The starting design is a 76-residue minibinder against ribonuclease H from Oikopleura dioica.

Target sequence: MPFVERYDRLWVDENDYLRDRRGWFICYTDGSCKGNHQRGIRFSGSGVHFGYRKEIIRPCHTYNPRVSTNQHAELKAALLAIRHAEKYNLDRLQIRTDSQFLIDMIPHRSYGGNMVSHLAEIVDEISYLMNYVDVEFVHVPAHRNENGNDRADYLAKRAADIHRERSLQ

Starting binder: SLSFDDDDENGDVLVKVTPEDVEEFLKDIFKKFLELVKNAKSKEEVEEHKKRFLETAKEYTKLWKKLKKEKEEKNQ

Co-folded model of the target and the binder:
């Protein structure tokens, strides 16, 4: 099926945030993780796109390959988005993601019984913040050249590149 | 939380959108477009990829022009 046509073209509010027809704040989140199999190191980072001038990147701060993972980067991106929304009183936030992992886990406030502690901590904070911010997760298909998802992907890759560059200093 | 210190609130890097950042982003999505077209299975998929790429490119070209004007005004 081709891309679903929507009348809900996003608009930019007076504070440079993307909004939909209902007035929900819209953001795109993505994680990126690049492996170096020869060195056993992973470079990762998170990206959040709330609007053309409202963007966040976060390189992973550890090179431990058990933490520097795609799942960690994706969860962190969602956490950063929700933290931002809580801090700046964005009361209704839609997070658009191509991560099936997030779609299956976070909206139902559930996670696997054996989730490692650093991921569980992120999920717990997300769950806590969702008592204060109305959050909706929407899946967007990967590899469809969608504007906002392409931007979030680029931001996450830039964050992972920064993570890698710091390892060379 | 202190687990691996990945919750460092001072670790955020706010993106300053510059003309150069927009140029790099446009290069990135163009490369993705070429890959999508190369792997497309139908003419309909190619046309859809073209439409989406052109829409994004138009938006970011407008942003690029705005940022260039702002940069020139700031330097004066």

The binder pairs a short strand with the target strand around I57. Its first helix lies across target D150, R151, D153 and Y154, while its second runs past target N145, N147, Y52 and R53. All structures and binding outcomes here are computed, with nothing measured. Each candidate is made from, and compared with, the best design so far, called the template. Changed positions always belong to the binder.

The first candidate combines L36F and E70K. L36 grazes target H143, and E70 forms a salt bridge with target R53. Predicted binding is reduced. The pose shifts, F36 finds no steady partner, and K70 faces the arginine, so charge repulsion is a likely contributor.

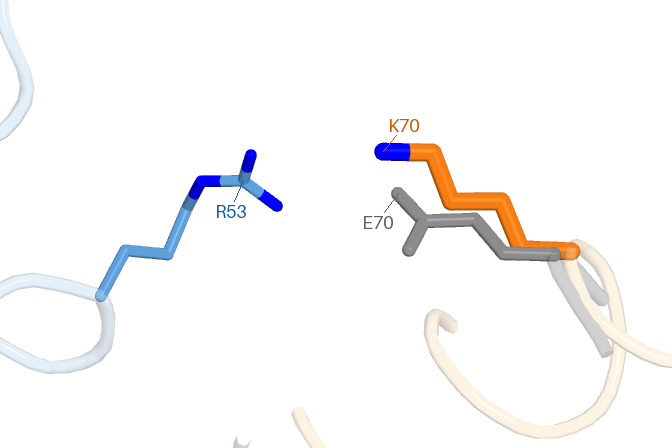
E70K beside target R53, with the old side chain gray, the new one orange and target residues blue. Throughout, dashed lines are the polar contacts of just the one model drawn; a bond that most other predictions lack is treated as absent in the text.

Next come F4V, at a loop position without steady contact, and I29Q, where isoleucine rests against target D150. Predicted binding is unchanged. V4 reaches target I57 and Q29 stays against D150, but the shifted pose gives up polar contacts along the first helix, perhaps cancelling any gain.

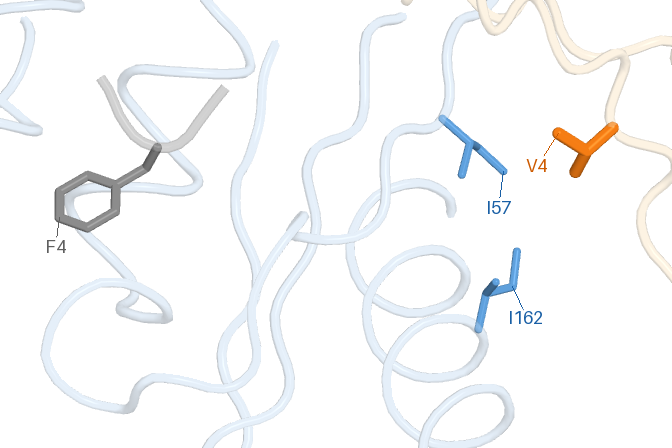
F4V near target I57 and I162, with the old binder overlaid on the new pose.

D5L and D7E alter loop residues with no steady partner, while R52Y replaces an arginine touching target R144 and N145. The modelled interface deteriorates sharply. E7 pairs with target R166, and binder Y52 leans on target Y7. The binder moves and D21 loses its bonds to target R151 and Y154, which may explain the cost.

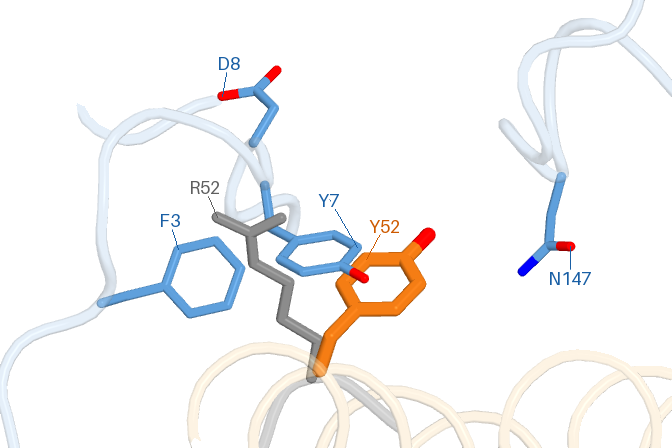
R52Y near target Y7 and N147, with the old binder overlaid on the new pose.

Another candidate carries G11V, D12R and K32P. G11 brushes target R58 and P59, D12 pairs with R58, and K32 bridges to target D150 and D153. These changes are predicted to impair binding severely. No reliable pose emerges. Proline within a helix and arginine facing arginine are both plausible culprits.

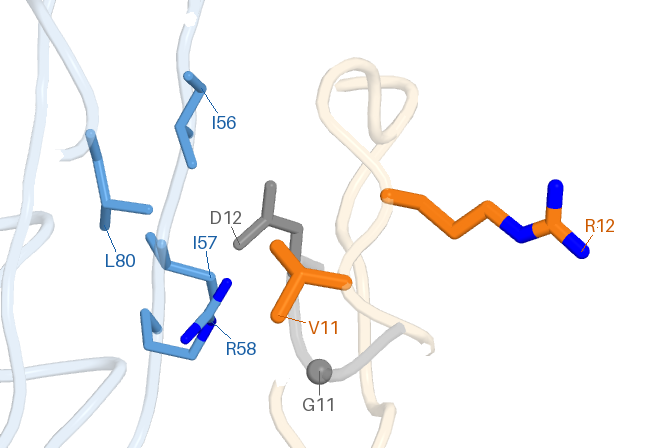
D12R and G11V near target R58 and L80, with the variant overlaid on the earlier pose.

Now take V13F and D28F. V13 lies against target I57 and bonds to its backbone. D28 touches target Y154 and pairs with K157, but sits near the target's equally negative D153. The pair is predicted to strengthen binding and becomes the template. F13 keeps the I57 packing without the backbone bond, while F28 spreads over D153, Y154 and K157. Trading charge repulsion for aromatic packing probably helps, though neither change is tested alone.

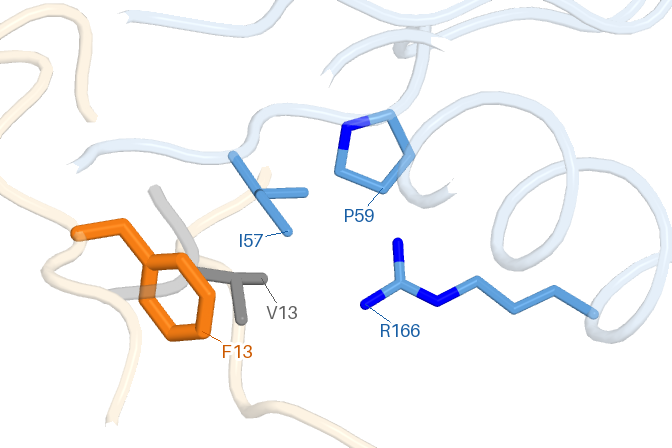
V13F near target I57, P59 and R166.

L14D replaces a strand residue resting on target I56, and E55K a helix residue with no steady contact. Predicted binding holds level. D14 bonds to the backbone of target E55 and I57 while binder V15 loses its bond to E55, apparently an even exchange.

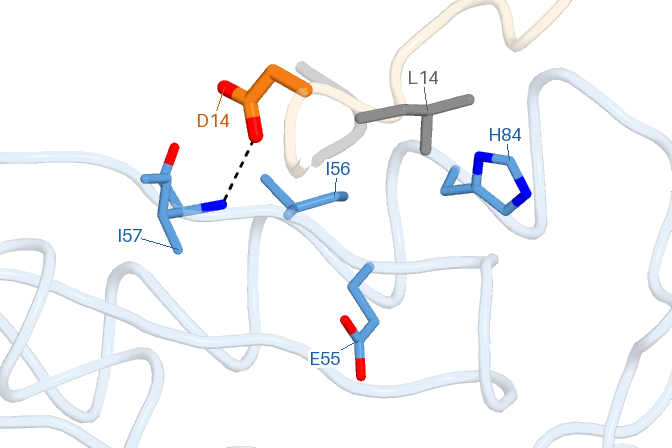
L14D near target E55, I56 and I57.

D12A and E59M remove acids. In this template D12 engages target H84 and K87, while E59 touches target V4 and hydrogen-bonds to target Y52 and N147. The changes are predicted to be harmless. A12 settles against target R58 and M59 against N147, so packing may substitute for the polar bonds.

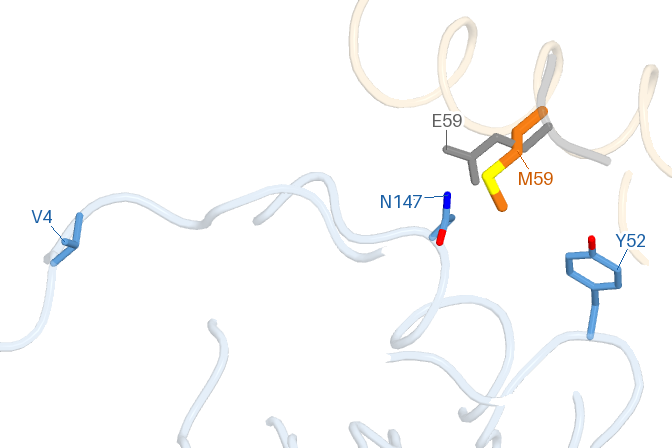
E59M near target V4, Y52 and N147.

Then come D21Y, K51E and R52M. D21 pairs with target R151 and R158 and hydrogen-bonds to Y154. K51 has no steady partner, and R52 touches target N145. Predicted binding is greatly reduced. M52 keeps that contact and E51 only skims the target. Y21 still hydrogen-bonds, to target E55 and R151, but cannot form salt bridges, making the lost charge the leading suspect.

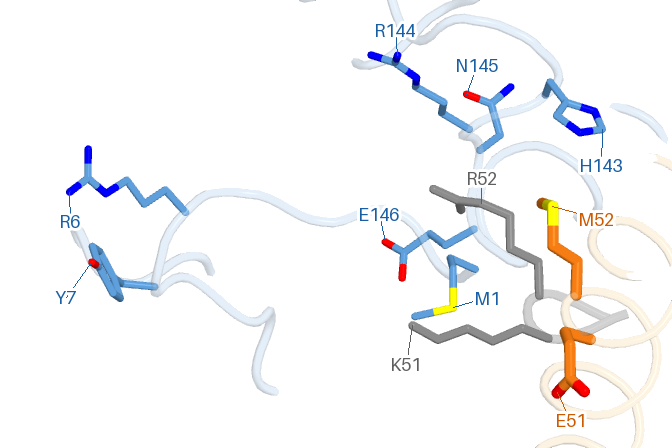
R52M and K51E near target M1, R144 and N145.

Consider F13L, R52Y and K62A together. F13 contacts target I57, R52 contacts target N145, and K62 has no steady partner. The modelled interface improves, and this becomes the template. In a shifted pose, L13 restores the backbone bond to I57 and also reaches target P59. Binder Y52 lies along target N145 to N147, hydrogen-bonding to D150 and the N147 backbone. Both plausibly help, although R52Y also appeared in a much poorer candidate, so its value seems to depend on context.

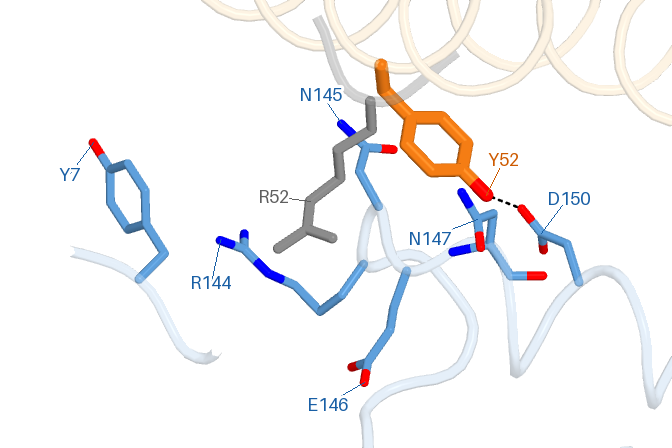
R52Y near target N145, E146, N147 and D150.

L13I alters the residue against target I57 and P59, and Y60E the ring against target Y52. Together they are predicted to weaken binding. I13 keeps its contacts, whereas E60 offers a hydrogen bond in place of packing. The pose also shifts, detaching binder L2 and F4. Losing the ring is the likelier cause.

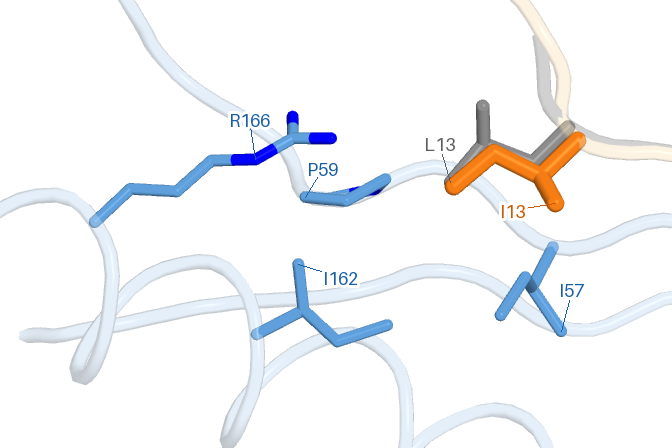
L13I near target I57 and P59.

D5L, at a position lacking steady contact, is paired with E59I, which removes hydrogen bonds to target Y52 and N147. Predicted binding stays about the same. L5 remains unengaged and I59 rests on the target tyrosine, again suggesting that packing can replace those bonds.

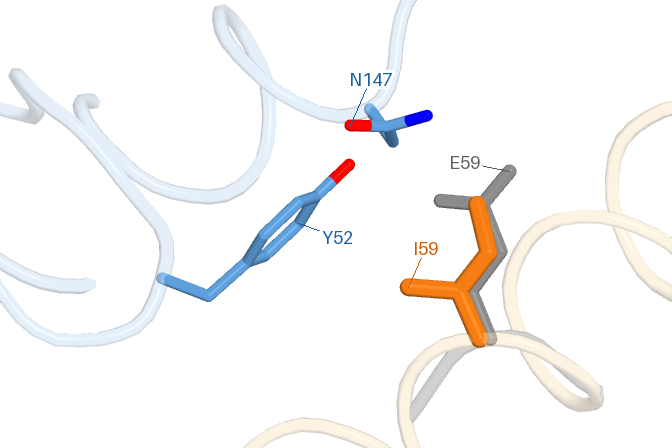
E59I beside target Y52 and N147.

The next candidate has G11D, L13V and A62K. G11 grazes target R58, L13 sits on target I57 and P59, and A62 has no steady contact. There is no clear change in predicted binding. As the pose shifts, V13 loses most of its contact, but D11 forms salt bridges with target R58 and R83, which may compensate.

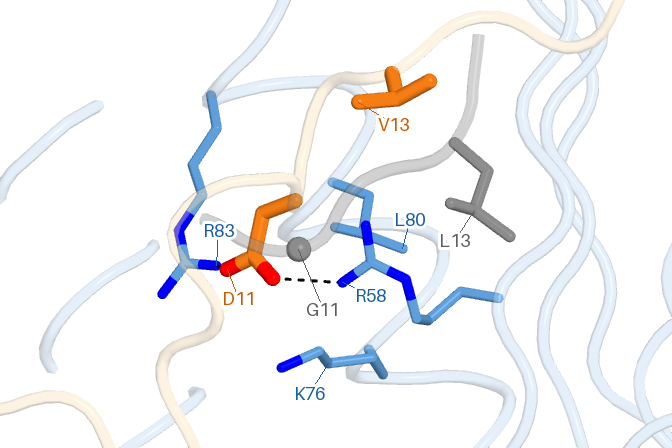
L13V and G11D near target R58, L80 and R83, with the old binder overlaid on the new pose.

F4Y, E48V and E59V follow. F4 touches target I57 and I162, E48 skims target N145, and E59 bonds to target Y52 and N147. The set is predicted to be harmless. Y4 retains I162, V48 has no steady partner, and V59 leans on the target tyrosine, so these positions look tolerant.

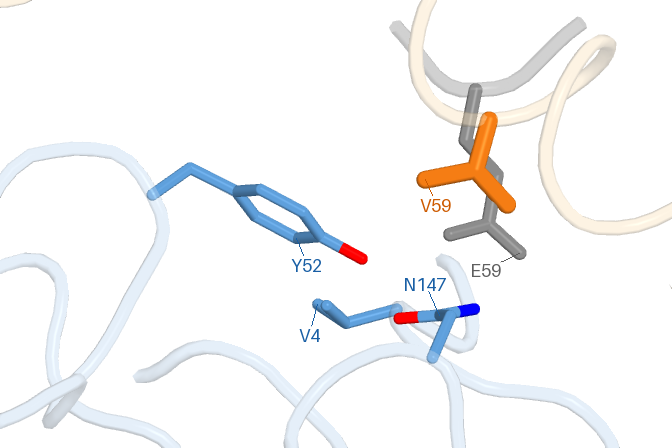
E59V near target V4, Y52 and N147.

With D12R, K66R and L67F, the original D12 touches target I56 and L80 and pairs with R58, while K66 and L67 lie near target R53. This combination is predicted to be harmful. F67 gains packing on R53 and R66 has no steady contact. R12 keeps its packing but loses the salt bridge. Since alanine was tolerated on an earlier template, the added positive charge may matter more than the missing acid.

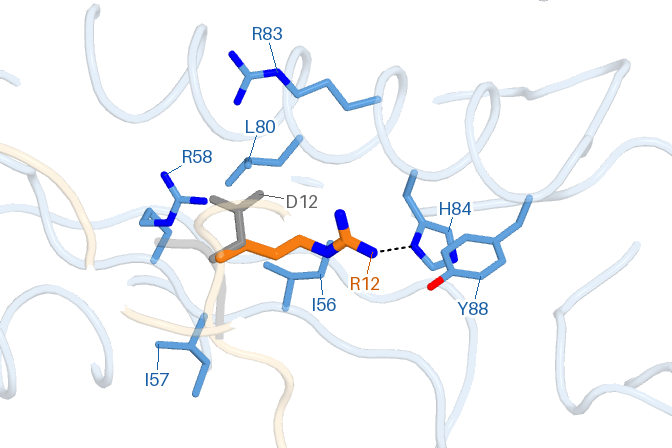
D12R near target I56, R58, L80 and R83.

L2I, E59L and L67P replace residues that respectively touch target R158, bond to target Y52 and N147, and graze target R53. Predicted binding drops steeply. The pose shifts, I2 scarcely reaches R158, and L59 rests on the target tyrosine. Other nonpolar residues were tolerated at 59, so helix disruption by proline is a likelier explanation.

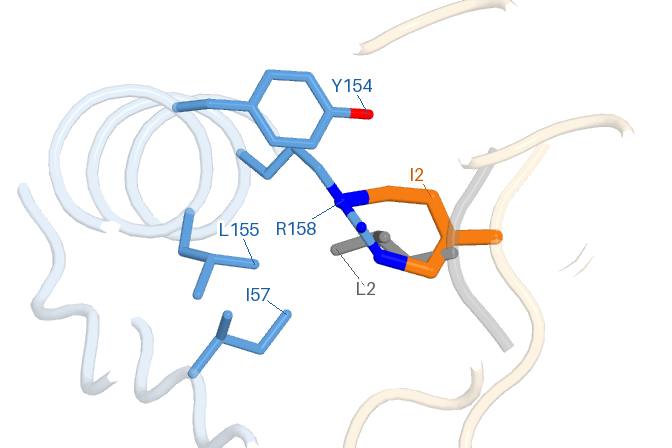
L2I near target Y154, L155 and R158.

D5L, still at a position without a partner, joins E24N, where glutamate lies against target Y154. Predicted binding is unchanged. N24 keeps that contact, suggesting the charge matters little.

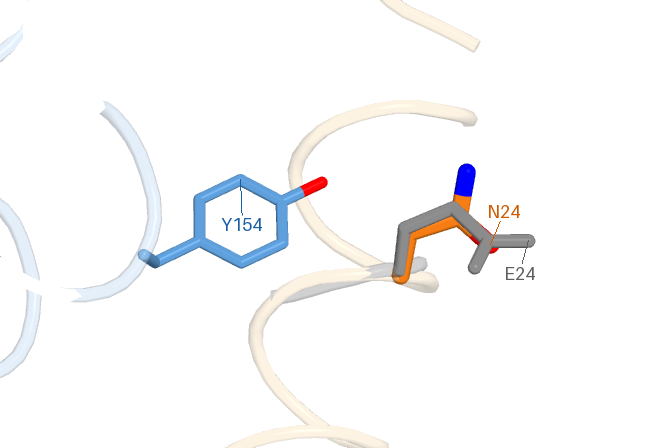
E24N beside target Y154.

V17Y enlarges a loop residue that skims target Y52, R53, E55 and R151. It comes with F25Y, where phenylalanine covers target D150, R151 and Y154. The pair is predicted to impair binding. Y17 adds packing and a hydrogen bond to E55, and Y25 bonds to the R151 backbone. However, Y25 leaves D150, and binder D12, L13 and D21 lose contacts, so the extra bulk may disturb the fit.

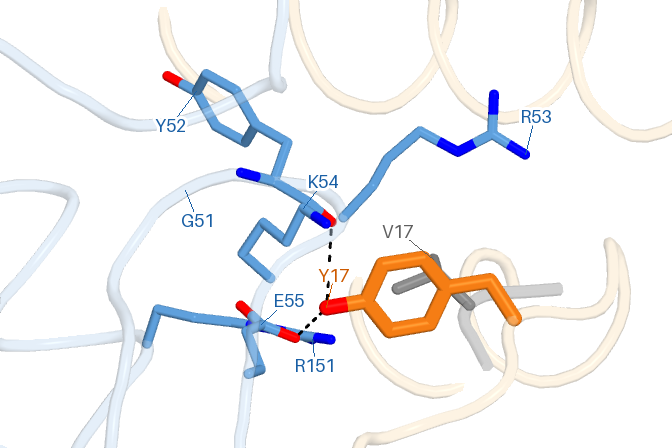
V17Y near target Y52, R53, E55 and R151.

The best design overall carries V13L, D28F, R52Y and K62A. It is predicted to bind better than the start, with a confidently modelled interface.

Final binder: SLSFDDDDENGDLLVKVTPEDVEEFLKFIFKKFLELVKNAKSKEEVEEHKKYFLETAKEYTALWKKLKKEKEEKNQ

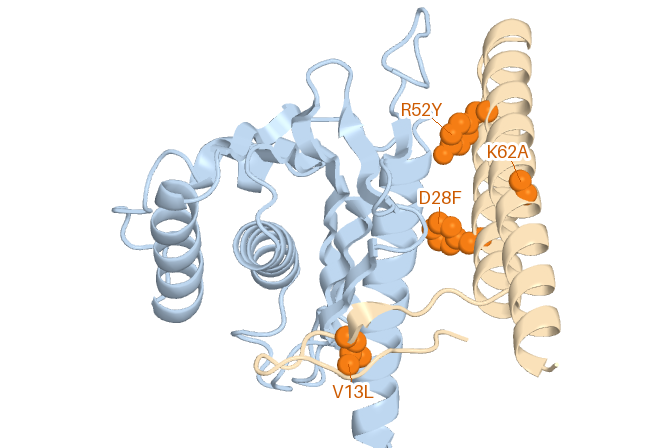
The final complex, with the target pale blue, the binder pale orange and side chains that differ from the start as orange spheres.

The predictions favor a binder that pairs its strand with target E55 to I57, with leucine at 13, and sets phenylalanines at 25 and 28 against the helix around target Y154. They favor aromatic packing on the second helix too, with binder Y60 on target Y52 and, in this background, binder Y52 along target N145 to N147. Acids at binder 21 and 70 suit target R151 and R53, and one at 12 suits R58 but seems optional. Binder positions 5, 24 and 59 appear forgiving. The things to avoid, all inferred from combined changes, are positive charge at 12 or 70, proline in either helix, and extra bulk at 17 and 25.